# Designing a minibinder against a rhodanese domain

A surface that mixes hydrophobic and charged side chains poses a twofold problem: a binder must cover the nonpolar atoms without stranding charges away from water or a partner. Such a site occurs on a rhodanese domain-containing protein from Planctomycetota, approached here with a helical minibinder of 65 residues.

Target: MKRMQKVTRIVGLCLVATIGLTGCAAQDGPPITEVKSAAALQEQMAAGVMVIHALDAEHYAKGHVPGAINIDYEKMTPEMLPAEKNKPMVFYCAGGMCPVGRMAANKARSWGYTNVSVYEGGIKDWRAAGMNVEYGSEPRP

Starting binder: GEREDEEMYEFWRLLSRGRPEAAYRYLRRVYERSPRKRRYFGGKAEIDRAVRRIYERALEDVREQ

Computed backbone of the complex, before any changes:
């Protein structure tokens, strides 16, 4: 008789940590989601999403999504993010081949943030859609 | 994966900071050292074409900022 021993060992069974009672290792938030267009980003902005430009201040000053704040990925710490772990946040960068928006979003996820998205199209897609662009070192109120 | 994101970040950083030749050499080195990419592309000429295509696209993106 042929033995059907499936050696499918499920490793990484840390999922029960969602009970929040066992002092286990830091739990990643759920996978980040994608904001797929400038129009979709505008809808979330109208709903109050926090928009984060993940490049350095020089890139931020050269054009950013209106109301976006600047958090340089290389200097990013948990203290720069809201204390509320379920605060909706969208990270972006230049677009195209720039991975920094996704990297920043995944870093937030690794700190337990649960409502994190990336706008992969970045400022390139925003400009191409004809949207308003802010300039300078400070977000406009 | 995370390693691939870090490699693309270093490539993009070199490019966006005005070092396109260094960026190209870095990206080429990353592709040439990857057993997975060598299997996928099958040879040096295919890798060279892929790297050049990626480099040219990324350079265009940086210039449009």
């Amino acid at each position: 008789m042929k033995r059907m021993q499936k050696v499918t060992r499920i490793v990484g069974l840390c999922l029960v940590a969602t009970i929040g009672l066992t002092g286990c290792a830091a739990q990643d938030g759920p996978p980040i989601t994608e904001v797929k267009s400038a129009a979709a980003l505008q809808e979330q902005m109208a709903a109050g999403v926090m928009v984060i430009h993940a490049l350095d201040a020089e890139h931020y000053a050269k054009g950013h999504v209106p109301g976006a704040i600047n958090i340089d990925y290389e200097k990013m710490t948990p203290e720069m993010l809201p204390a509320e772990k379920n605060k909706p946040m969208v990270f972006y960068c230049a677009g195209g081949m720039c991975p920094v928006g996704r990297m920043a979003a995944n870093k937030a996820r690794s700190w337990g943030y649960t409502n994190v998205s990336v706008y992969e199209g970045g400022i390139k897609d925003w400009r191409a859609a004809g949207m308003n662009v802010e300039y300078g070192s400070e977000p406009r109120p | 994966g995370e390693r691939e994101d870090e490699e693309m970040y270093e490539f993009w950083r070199l490019l966006s900071r005005g070092r396109p030749e260094a960026a190209y050499r870095y990206l080429r080195r990353v592709y040439e050292r990857s057993p997975r990419k060598r299997r996928y592309f099958g040879g040096k000429a295919e890798i060279d074409r892929a790297v050049r295509r990626i480099y040219e696209r990324a350079l265009e993106d940086v210039r449009e900022q």

The target's M97, C98, P99, V100 and M103 supply the hydrophobic surface, and H59, E74, R102 and K124 offer polar partners. All structures and binding outcomes here are predicted, not measured. Each candidate carries mutations in the template, the best binder so far, initially the starting sequence.

## 1. R13A, R57A and A58L

As a variant of the template, this candidate is a weaker predicted binder. R13A removes a salt bridge to the target's E74, while the other mutations alter helix 4 where it meets M97. No reliable pose emerges, and the effects cannot be separated.

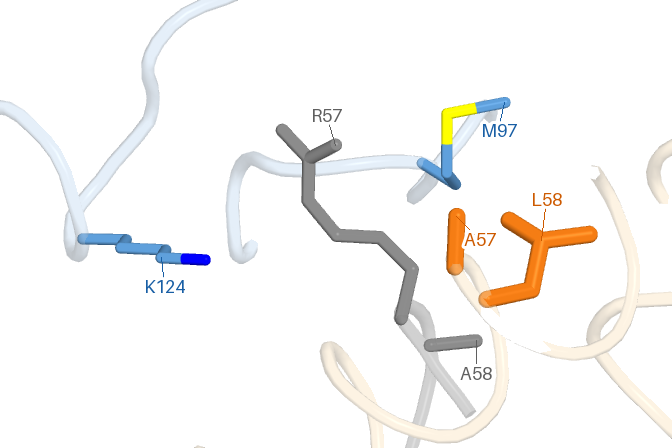
A58L and R57A beside the target's M97 and K124, with old side chains gray, new ones orange and target residues blue. These views use one predicted model apiece and draw its polar contacts as dashes; the text follows the consensus of the predictions, so the two can differ.

## 2. E6P, Y9V and R13L

The complex bearing these mutations is likely looser than the template's. The binder's E6 and Y9 originally touch the target's M103, and Y9 and R13 engage E74. The new pose is uncertain, but proline may distort helix 1, and neither valine nor leucine can hydrogen-bond to E74.

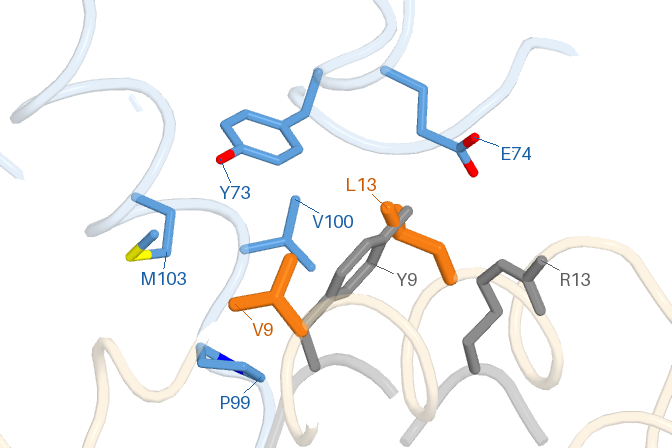
Y9V and R13L with the target's Y73, E74, V100 and M103.

## 3. D5A, I54F and R57E

On this prediction, these mutations would weaken binding. Alanine cannot keep D5's salt bridge to the target's R102, and the other sites border M97. Without a dependable pose, the lost charge is only a suspect.

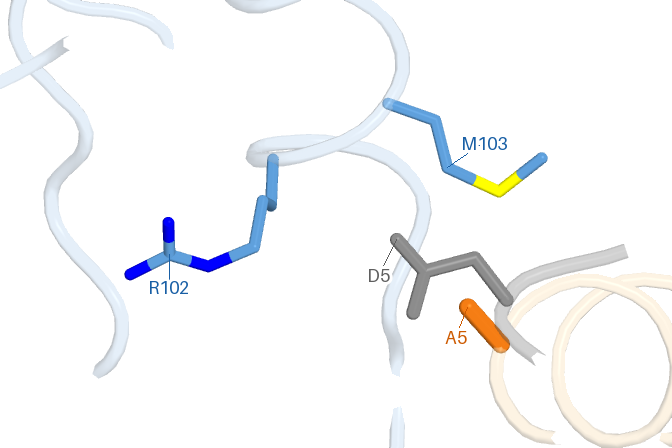
D5A near the target's R102 and M103.

## 4. P20E and R57E

This variant is predicted to bind about as well as the template, which is retained. Binder position 20 makes no lasting contact either way, and E57 only grazes the target's M97, where arginine rested. That arginine therefore appears dispensable.

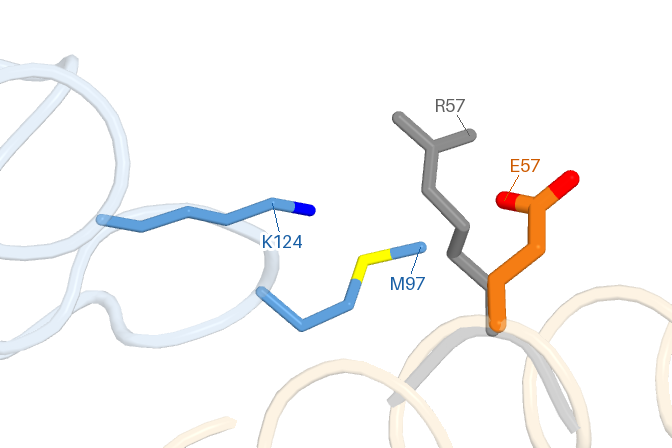
R57E near the target's M97 and K124.

## 5. Y9L, F11V and S16E

The resulting complex is likely far tighter, and this candidate becomes the template. Leucine keeps the contact with the target's M103 but gives up tyrosine's reach to Y73, E74 and V100. E16 hydrogen-bonds to H59, which serine only brushed, and position 11 stays outside the interface. The binder's W12 and D61 gain contacts with M97 and G96, respectively. A smaller residue 9 may let the helices seat better, though no mutation is tested alone.

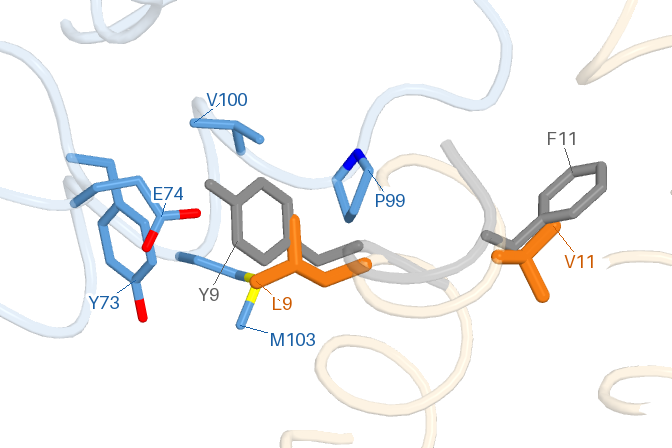
Y9L and F11V with the target's Y73, E74, P99 and M103.

## 6. E64D and Q65T

These mutations would make binding much weaker, according to the prediction. D64 loses the salt bridge to the target's K124, and T65 still touches H59 and A94 but no longer hydrogen-bonds to H59. Both replacements are shorter, so insufficient reach is a plausible cause.

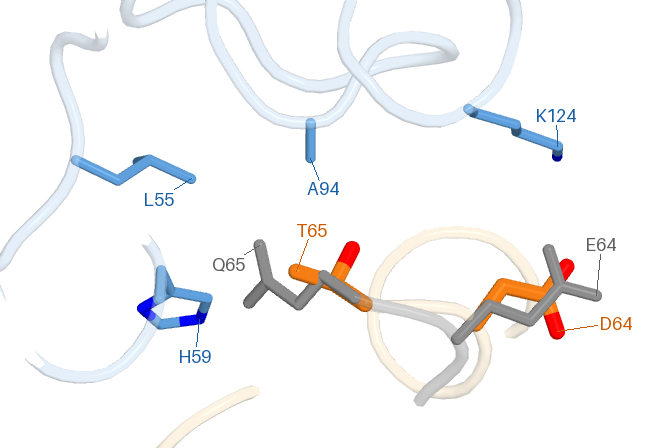
Q65T and E64D with the target's H59, A94 and K124.

## 7. D5G and W12N

This candidate is a far weaker predicted binder, with no trustworthy pose. In the template, D5 pairs with the target's R102 and W12 covers A94, M97 and C98. Glycine removes the charge and favors helices poorly, while asparagine cannot replace the broad indole face.

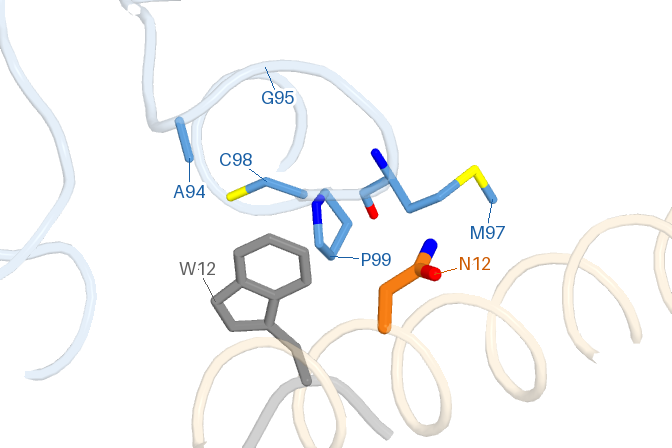
W12N, laid onto the template's pose, with the target's A94, M97 and C98.

## 8. G1S and R57E

The complex with these mutations is likely tighter, and both are carried forward. Binder position 1 remains free of steady contacts, and E57 lies against the target's M97 as arginine did. Meanwhile the binder's E16 loses its hydrogen bond to H59, and E64 its salt bridge to K124. The contacts do not explain the gain.

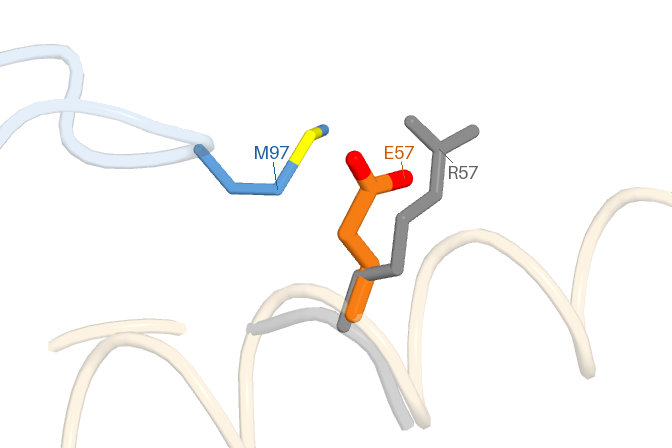
R57E beside the target's M97.

## 9. E10V and A58T

On this prediction, these mutations would strengthen binding, and both join the template. Position 10 has no persistent target contact, and T58, like alanine, sits against the target's M97. The binder's D5 now also touches P99, and R13 settles against E74, suggesting a closer fit of helix 1 that cannot be assigned to either mutation.

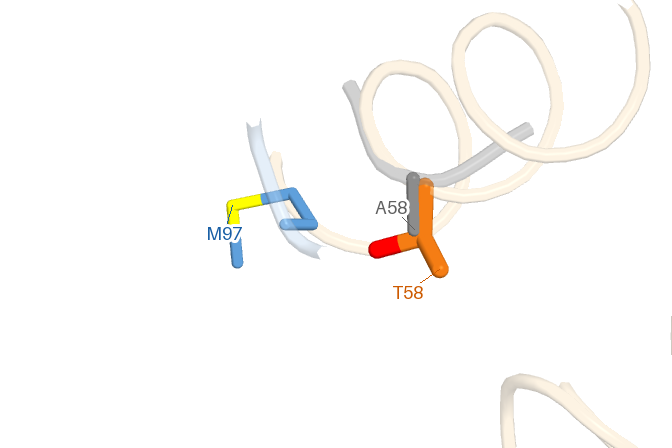
A58T beside the target's M97.

## 10. M8H and D61F

This variant is expected to bind far more weakly, and its pose is unresolved. Polar histidine replaces a methionine lying against the target's M97 and P99. Phenylalanine can reproduce neither D61's hydrogen bond to the M97 backbone nor its salt bridge to K124. Either mismatch could be costly.

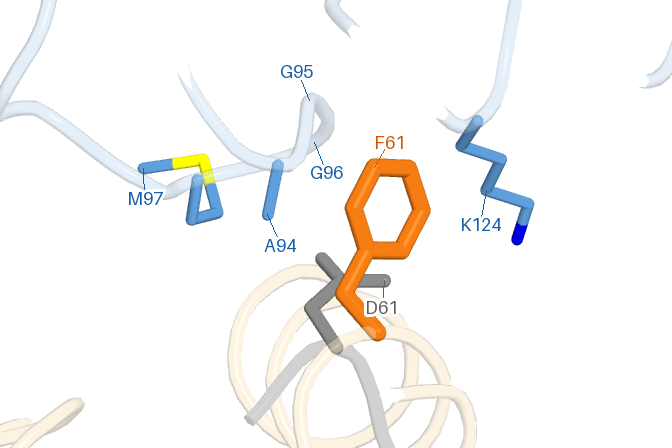
D61F with the target's G96, M97 and K124.

## 11. E6Y, R13Y and E57P

The complex bearing these mutations is likely far looser. E6 and E57 only skim the target's M103 and M97, but R13 forms a salt bridge with E74. No credible pose is found; the missing charge and a proline within helix 4 are both possible causes.

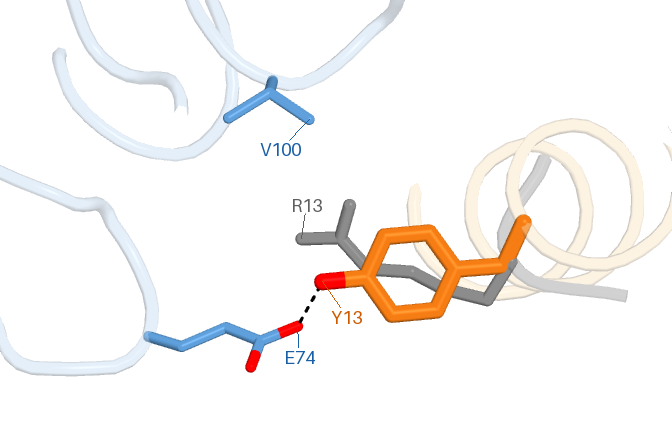
R13Y near the target's E74 and V100.

## 12. T58V and Q65S

The prediction is that these mutations would weaken binding. V58 still meets the target's M97, and S65 keeps the hydrogen bond to H59 but loses glutamine's nonpolar contact with it. The binder's E64 regains its salt bridge to K124, apparently without compensating.

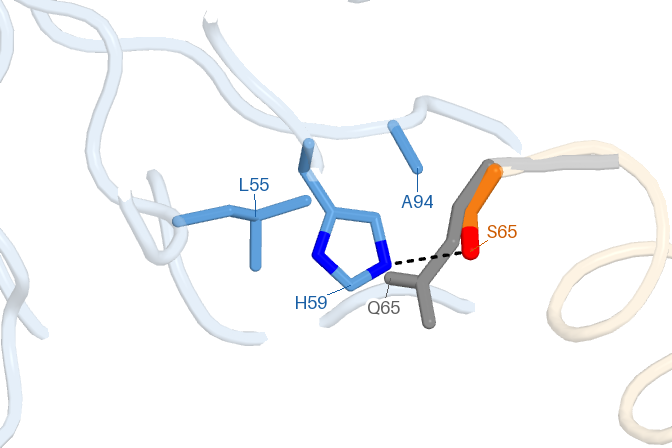
Q65S with the target's L55, H59 and A94.

## 13. V11F, T58V and E64A

This candidate is a much weaker predicted binder. F11 stays clear of the target, V58 still touches its M97, and A64 gives up a marginal contact with K124. Elsewhere, the binder's D5, L9 and R13 lose packing against R102, P99 and E74, respectively, hinting that helix 1 shifts.

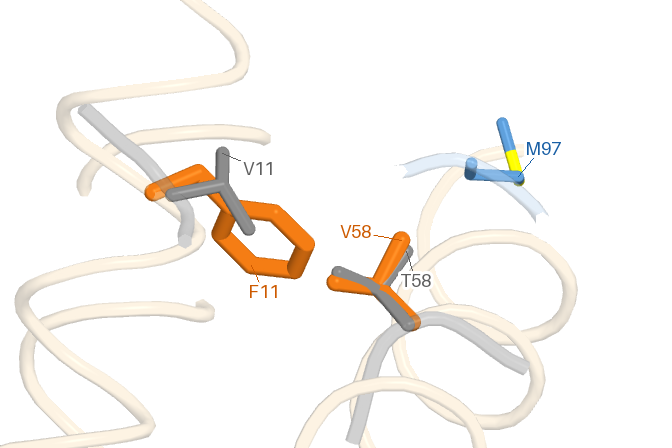
T58V and V11F, shown with the target's M97.

## 14. R13P and E64A

The resulting complex is likely far looser, and cannot be modelled with confidence. E64 contributes little visible contact, whereas R13P removes the salt bridge to the target's E74 and may kink helix 1. Proline is the likelier cause, although the mutations are not separated.

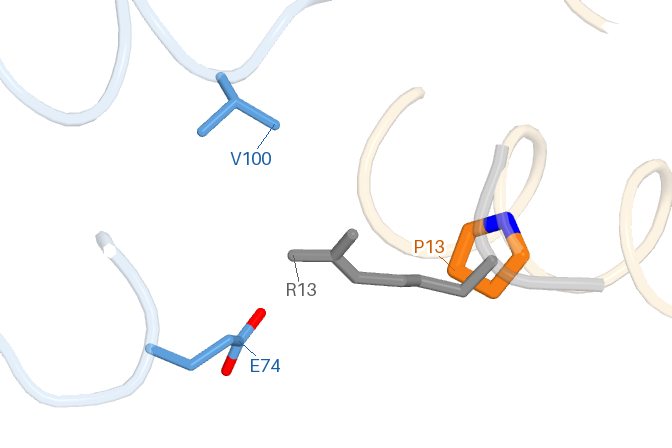
R13P near the target's E74 and V100.

## 15. M8F, E16D and E57D

On this prediction, these mutations would make binding weaker. F8 retains the target's M97 but loses P99, as do the binder's D5 and L9. D16 approaches the like-charged D56 of the target, while position 57 remains peripheral. Poorer coverage of P99 and charge repulsion may both contribute.

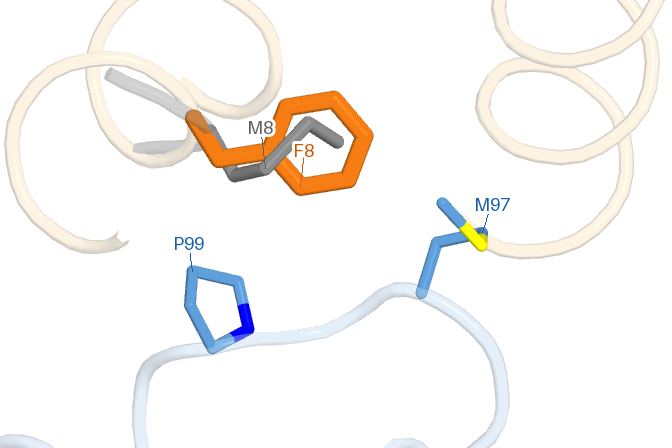
M8F with the target's M97 and P99.

## 16. D5F, L9Y and Q65E

This variant is predicted to bind far more weakly. F5 keeps its neighbors but loses the salt bridge to the target's R102, and E65 loses the hydrogen bond to H59. Y9 recovers its contacts with Y73, E74 and V100 while leaving P99, and the binder's E64 again pairs with K124. Added contacts need not offset lost ones.

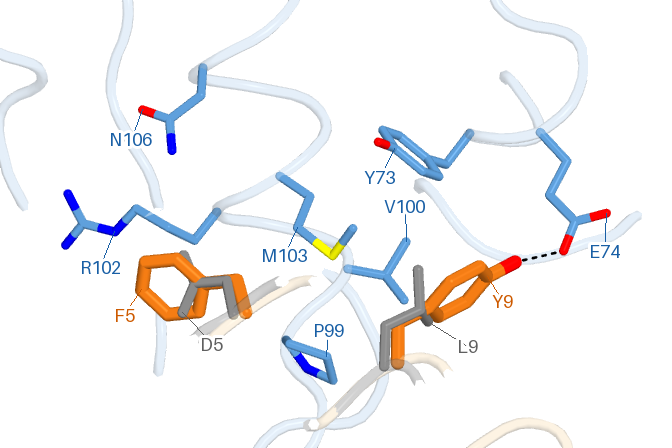
L9Y and D5F with the target's Y73, E74, R102 and M103.

## What the target asks of a binder

Candidate 9 is the best overall, with a confidently modelled interface and far stronger predicted binding than the start. It carries G1S, Y9L, E10V, F11V, S16E, R57E and A58T.

Final binder: SEREDEEMLVVWRLLERGRPEAAYRYLRRVYERSPRKRRYFGGKAEIDRAVRRIYEETLEDVREQ

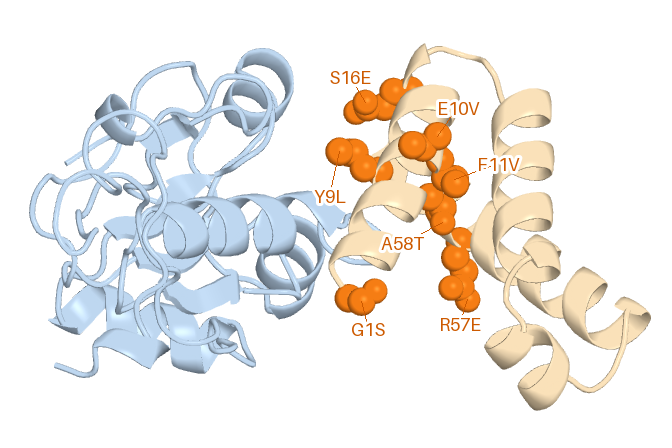
The whole final complex, with the target pale blue, the binder pale orange and side chains that differ from the start as orange spheres.

Because mutations come in groups, individual preferences remain inferences. The predictions favor a hydrophobic face on helix 1, with flexible M8, aliphatic L9 and aromatic W12 together covering the target's M97, C98, P99 and M103. On helix 4, a small residue 58, best modelled here as threonine, also meets M97.

Around this core, they favor matched polar partners: the binder's D5 for the target's R102, R13 for E74, D61 for K124 and the M97 backbone, and Q65 for H59. They disfavor candidates that remove these pairings, put proline in the interface helices, make positions 8 or 12 polar, or bring an acid close to the target's D56.